# A minibinder against a Micromonosporaceae kinase

A glutamate stands out from the mostly nonpolar, helical patch where this minibinder is modelled to sit on its target, a kinase from Micromonosporaceae. Every structure and binding outcome here is predicted by computation, and none is measured.

Target: MADYLVLVNGLPGSGKTTLANQLASAMDVPLICKDVLKEAMAAALPGIPTTAFGVVASQAMWELAAATHGLVILESWWFKPRDLGYVHDGLRRCASPAAIEIWCDVPASLARERYRNRRRAALYNDDRQLAESWPRWAAEAEPLGVAARIMVRTDRPVPVAKLVDEISTTFGLP

Starting binder: SKEKFKGMSLSEIVLDFVRNLIEAKKIGDKEERDKAVQEAKAEFVMGLKVYSKNVDEEMGKKLADKLIDIVESL

Structure prediction before any mutation:
Amino acid sequence: MADYLVLVNGLPGSGKTTLANQLASAMDVPLICKDVLKEAMAAALPGIPTTAFGVVASQAMWELAAATHGLVILESWWFKPRDLGYVHDGLRRCASPAAIEIWCDVPASLARERYRNRRRAALYNDDRQLAESWPRWAAEAEPLGVAARIMVRTDRPVPVAKLVDEISTTFGLP
Amino acid sequence: SKEKFKGMSLSEIVLDFVRNLIEAKKIGDKEERDKAVQEAKAEFVMGLKVYSKNVDEEMGKKLADKLIDIVESL
Repeated sequence: MADYLVLVNGLPGSGKTTLANQLASAMDVPLICKDVLKEAMAAALPGIPTTAFGVVASQAMWELAAATHGLVILESWWFKPRDLGYVHDGLRRCASPAAIEIWCDVPASLARERYRNRRRAALYNDDRQLAESWPRWAAEAEPLGVAARIMVRTDRPVPVAKLVDEISTTFGLP
Repeated sequence: SKEKFKGMSLSEIVLDFVRNLIEAKKIGDKEERDKAVQEAKAEFVMGLKVYSKNVDEEMGKKLADKLIDIVESL
């Protein structure tokens, strides 16, 4: 089971994937991104609604975290009203490790614009998801509050080395 | 004819594969580990095909390879 978890959270388009990759590289630790799993499932299973893949990807992510040792970075959009209970269950599955939540802090309008403009793989119905979900996401987005929290401005270059030091200090690591 | 996949949800099929990969990683002998991984991959692709007749088999293998890479990186 993971000894330490770093949860990289933020709105879609907030830069969380970029930050999570930078942290994983700098710390030389595993990274599990939910959207990587969703995109791979969508590619393999054409004609199946992509809403089915979110739950499966989340379950796979937590199973993989529970099977890992050391420090692991998990990256996802966790919307607190929807996901708080699932994150509590996931942390319990990992035997309640030491955890940090990194919140990627940007204006919701900037995140929305970035999300709309950034397409690596086609997850069809993204425009419908923006129309149906974004108003509530923008109004209610906040850190989960399940762990020690680090707020990171991701509308500007992130000082990754300083963030790594803050994570290490928080976990009591050298 | 593998009947174990009839009635399984997509979550159950994917998690079965992930668990099989985790168990295979515990095998010390490389040849036995590689065999266990390839057997798990073949069962997983079969499970996807039972779940949906619209499965793109080559992309199903690519999904399996993505999950194998993730588990091996852990």

Binder helix 1 crosses that glutamate, the target's Glu63, and pairs Arg19 with it. Binder helix 3 runs along the target's Val36 to Ala44. Each round makes one swap in the binder and is compared with the parent, the best design so far.

## The middle of helix 3

Leu63→Asn brings a large predicted loss. The binder's leucine packs against the target's Ala40, Met41 and Ala44, whereas the asparagine variant cannot be placed reliably, so its contacts are unknown. A polar amide probably suits this greasy surface poorly. The parent keeps leucine.

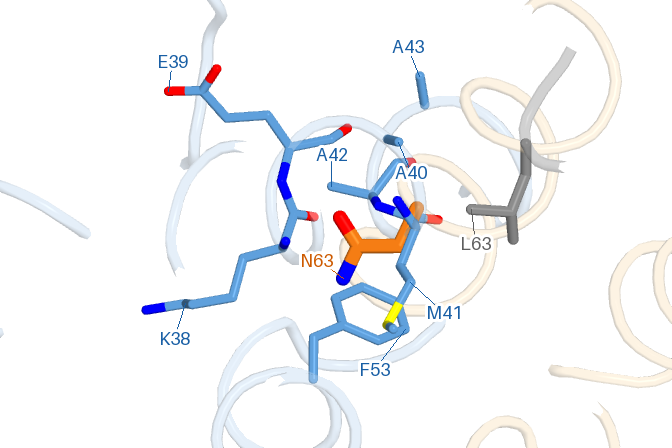
Leu63→Asn laid onto the parent's pose near target Ala40, Met41 and Ala43, with the old side chain gray, the new one orange and target residues blue. Each close-up shows one of several predicted models, with close polar atoms joined by dashes; the discussion ignores those that don't recur across predictions.

Gly60→Ala greatly improves predicted binding. Both residues only graze the target's Ala44. Elsewhere, binder Val55, Asp56 and Ile70 gain packing on target Leu45, Ala44 and Ile32 respectively, while binder Leu63 loses Ala44. Replacing a flexible glycine may steady helix 3. This variant becomes the parent.

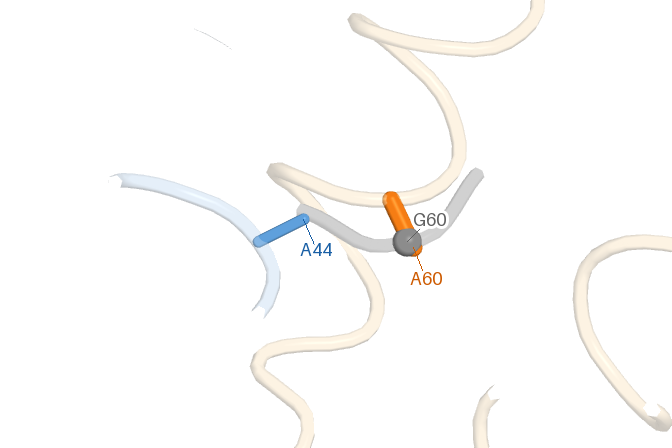
Gly60→Ala beside target Ala44.

## The start of helix 1

Ser11→Asn is expected to hurt. Either side chain hydrogen-bonds to the target's Gln59, so the contacts do not explain the difference. The bulkier amide may fit the start of the helix less comfortably. Serine stays.

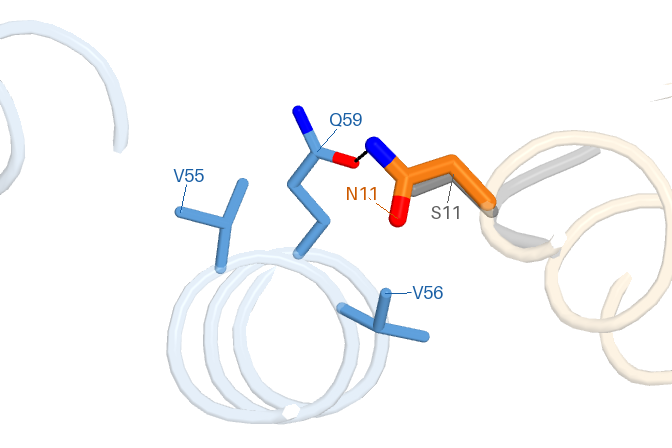
Ser11→Asn with target Val55, Val56 and Gln59.

With Leu10→Phe, predicted affinity decreases sharply. The ring keeps the leucine's contacts with target Leu45, Phe53 and Val56 and adds Met41, but binder Tyr51 loses its packing on target Ile48. A rigid aromatic group may crowd a space that leucine already fills. The swap is dropped.

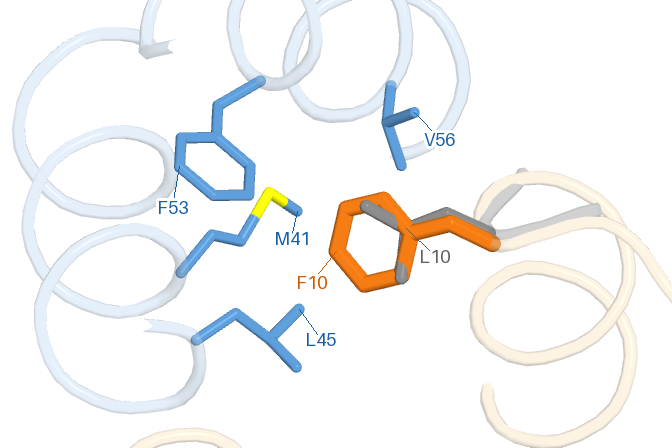
Leu10→Phe among target Met41, Leu45, Phe53 and Val56.

## Around the ends of helix 3

Ser73→Arg gives a predicted gain. Serine and arginine alike just brush the target's Pro30, so no new contact accounts for it. A long, positive side chain may suit the end of the helix, or the neighborhood of the target's Asp28. Arg73 joins Ala60 in the parent.

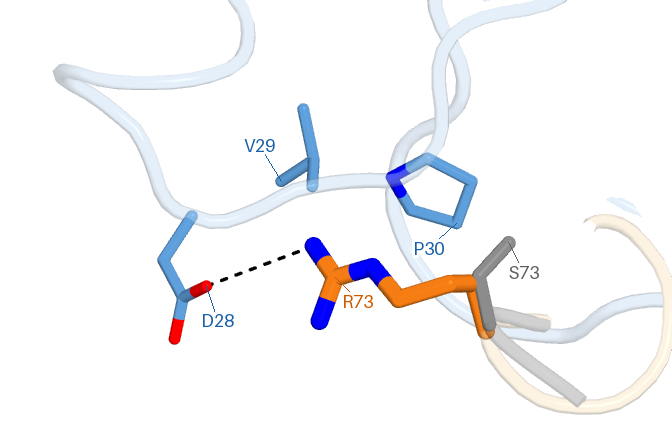
Ser73→Arg near target Asp28, Val29 and Pro30.

Val55→Ala, in the loop before helix 3, ranks higher. Valine packs on the target's Leu45, while alanine only skims Leu45 and Ala44. Binder Leu48 now packs on Leu45, and binder Tyr51 leaves target Ile48. The smaller residue may let helix 2 settle against Leu45. The swap is carried forward.

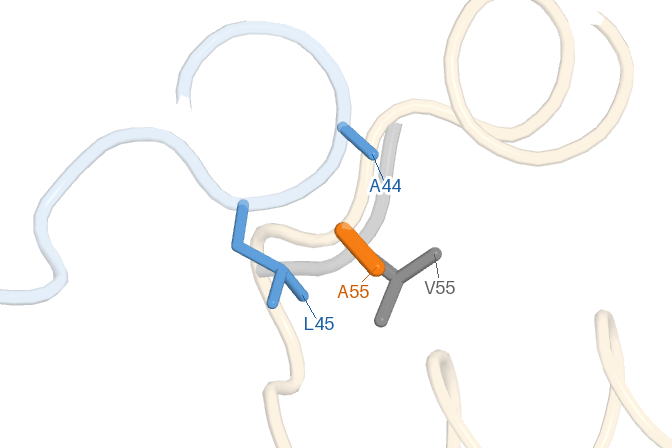
Val55→Ala beside target Ala44 and Leu45.

## Along helices 1 and 3

Leu15→Ile leaves predicted binding unchanged. Isoleucine retains the packing on target Gln59 and Glu63 and also reaches the target's Ala60. The two isomers seem equally able to cover the carbon stems of these polar side chains. Leucine remains.

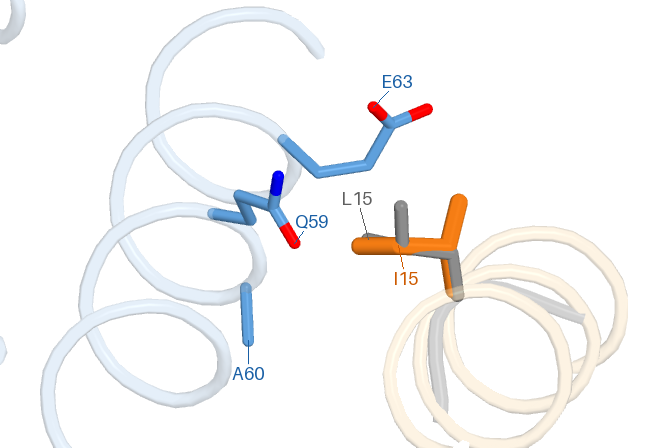
Leu15→Ile with target Gln59, Ala60 and Glu63.

Leu63→Met ranks level with the parent. Methionine packs on target Ala40 and Met41 just as leucine does. Binder Tyr51 picks up target Leu45, while binder Val14, Lys66 and Ile70 lose target Met41, Val36 and Ile32 respectively. Set beside the asparagine result, this suggests that nonpolar character matters more here than exact shape. The parent is retained.

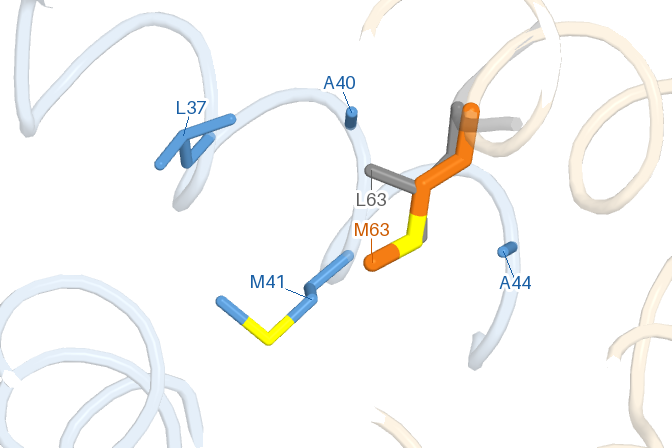
Leu63→Met with target Leu37, Ala40, Met41 and Ala44.

Val71→Thr is expected neither to help nor to hurt. Both side chains have only glancing contact with the target's Leu64, though binder Ile70 stops packing on that residue. A hydroxyl is probably tolerated because the position is peripheral and the shape is similar. Valine is kept.

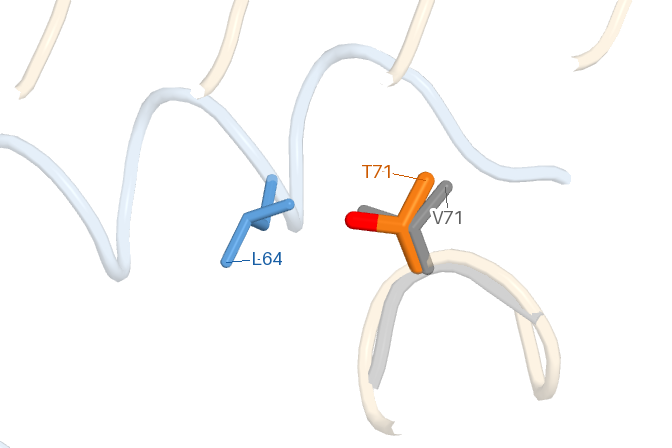
Val71→Thr near target Leu64.

Asp69→Lys makes no appreciable difference to predicted affinity. Neither residue touches the target consistently. Binder Arg73 gains a salt bridge to target Asp28 and packs on Pro30, and binder Arg19 is no longer close to the like-charged target Arg93. These favorable-looking shifts bring no net benefit, and the parent stands.

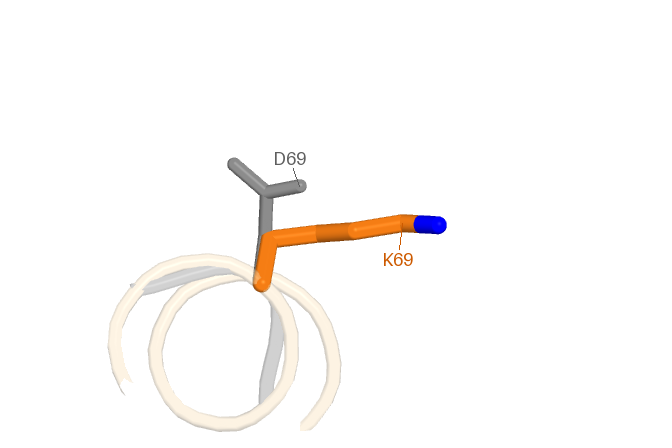
Asp69→Lys, with no target residue close enough to draw.

Val18→His ranks far lower. Histidine packs on target Glu63 and Leu64, as valine does, but its neighbors suffer: binder Val14, Leu15 and Arg19 lose packing on target Met41, Gln59 and Glu63 respectively, although binder Tyr51 gains target Leu45. The bulky, polar ring plausibly disturbs the seating of helix 1. It is not adopted.

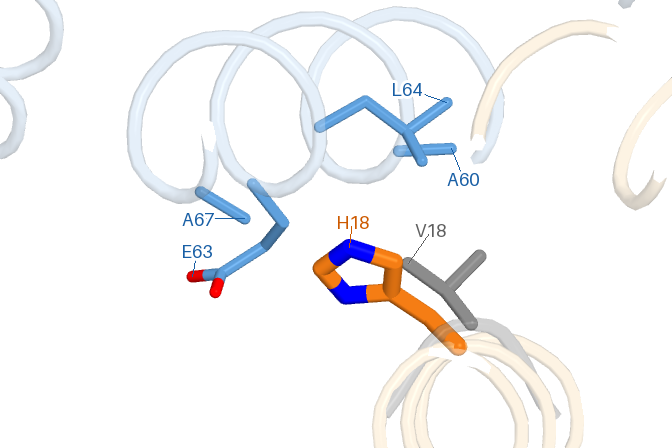
Val18→His with target Ala60, Glu63, Leu64 and Ala67.

After Arg73→Lys, predicted binding is about the same. Lysine, like arginine, makes only slight contact with the target's Pro30. Whatever arginine offers over serine, another long, positive side chain appears to offer too. The parent keeps arginine.

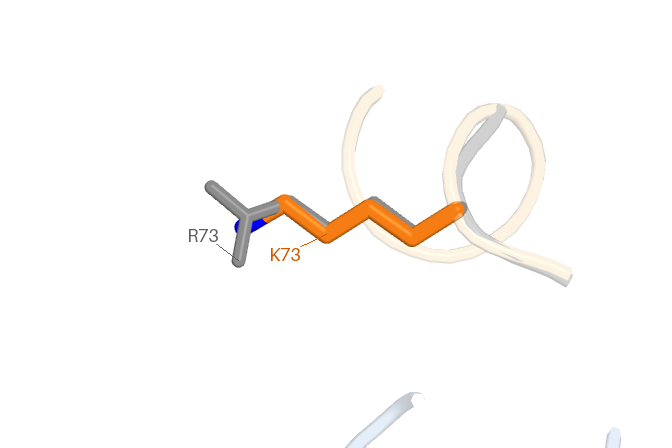
Arg73→Lys, with no target residue within drawing range.

Ala60→Ile yields neither a predicted gain nor a loss. Isoleucine packs on the target's Ala44, which alanine only grazes. Since the fuller contact adds nothing, the earlier gain here more likely comes from removing glycine than from filling space. Alanine stays.

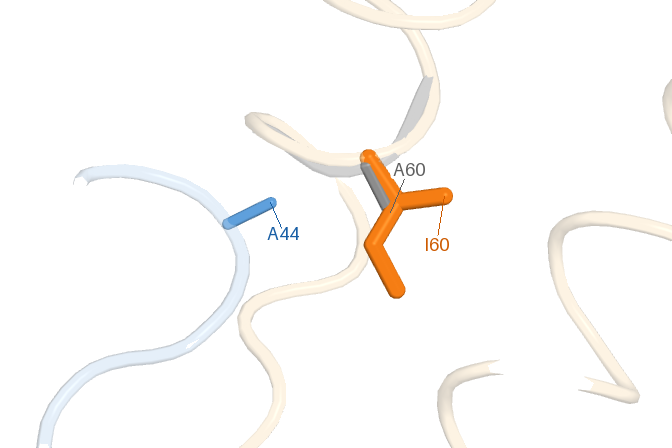
Ala60→Ile beside target Ala44.

## Helix 1 opposite the target's Glu63

Val18→Ile is neutral for predicted binding. The larger side chain holds on to target Glu63 and Leu64 and extends to the target's Ala60. The position seems to accept a little more branched, nonpolar bulk, in contrast to histidine's ring. Valine remains in the parent.

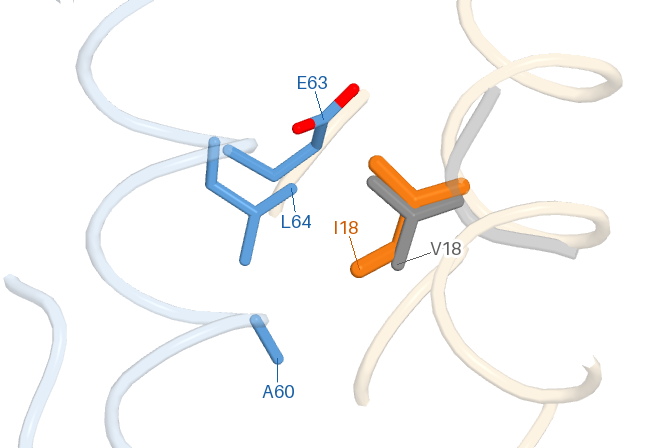
Val18→Ile with target Ala60, Glu63 and Leu64.

Leu15→Ala is expected to hurt badly. Leucine packs on target Gln59 and Glu63, whereas alanine scarcely reaches Glu63. Binder Arg19 also loses its packing and salt bridge with Glu63, along with its proximity to target Arg93. A leucine-sized side chain probably both covers this surface and supports the neighboring ion pair, which fits isoleucine being tolerated. Leucine is retained.

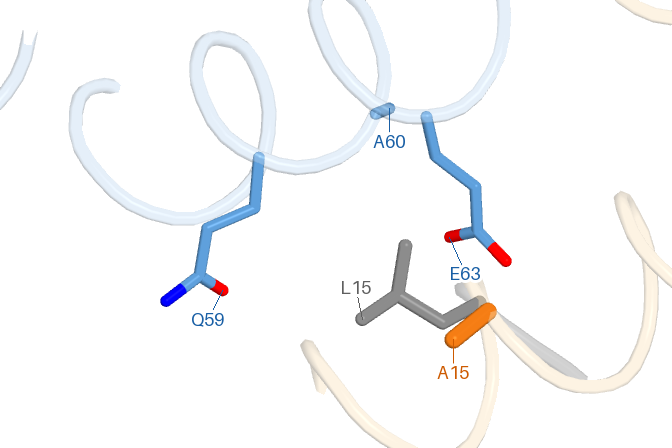
Leu15→Ala with target Gln59, Ala60 and Glu63.

## Helix 2

With Glu32→Leu, predicted affinity holds steady. Neither side chain makes lasting contact with the target, which probably explains why trading a charge for a hydrocarbon matters so little. The parent is unchanged.

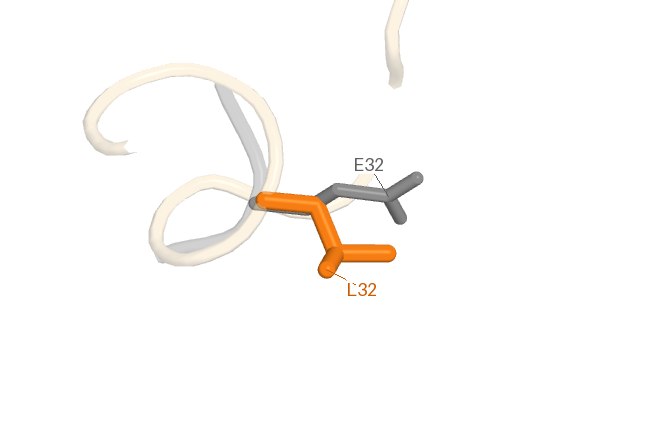
Glu32→Leu, with no target residue near enough to draw.

## The resulting interface

The best design overall carries Val55→Ala + Gly60→Ala + Ser73→Arg. It ranks far higher than the start, and its interface is predicted with confidence.

Final binder: SKEKFKGMSLSEIVLDFVRNLIEAKKIGDKEERDKAVQEAKAEFVMGLKVYSKNADEEMAKKLADKLIDIVERL

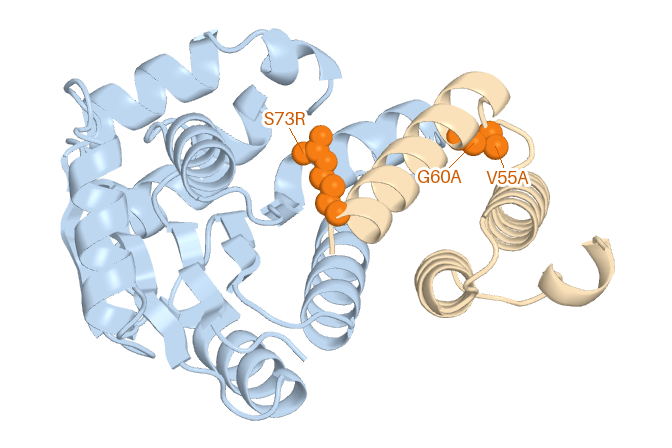
The whole final complex, with the target pale blue, the binder pale orange and the side chains that differ from the start as orange spheres.

Against this target, the predictions favor an aliphatic binder face with a few polar anchors. On helix 1, that means leucine at 10 against target Leu45, Phe53 and Val56, leucine or isoleucine at 15 over target Gln59 and Glu63, and valine or isoleucine at 18 against target Leu64. Binder Ser11 hydrogen-bonds to Gln59, and binder Arg19 forms the salt bridge to Glu63.

On helix 3, they favor leucine or methionine at 63 against target Ala40 and Met41, alanine or isoleucine at 60, and arginine or lysine at 73, with alanine at 55 in the preceding loop. The binder's Val14, Ile22, Leu48, Met59, Lys66, Leu67, Ile70 and Leu74 add packing, and its Asp56 makes a backbone hydrogen bond to target Ala44, though none of these is tested by a swap.

The predictions disfavor phenylalanine at binder position 10, histidine at 18, asparagine at 11 or 63, alanine at 15 and glycine at 60. An extra modelled contact is not, on its own, a reason to expect tighter binding.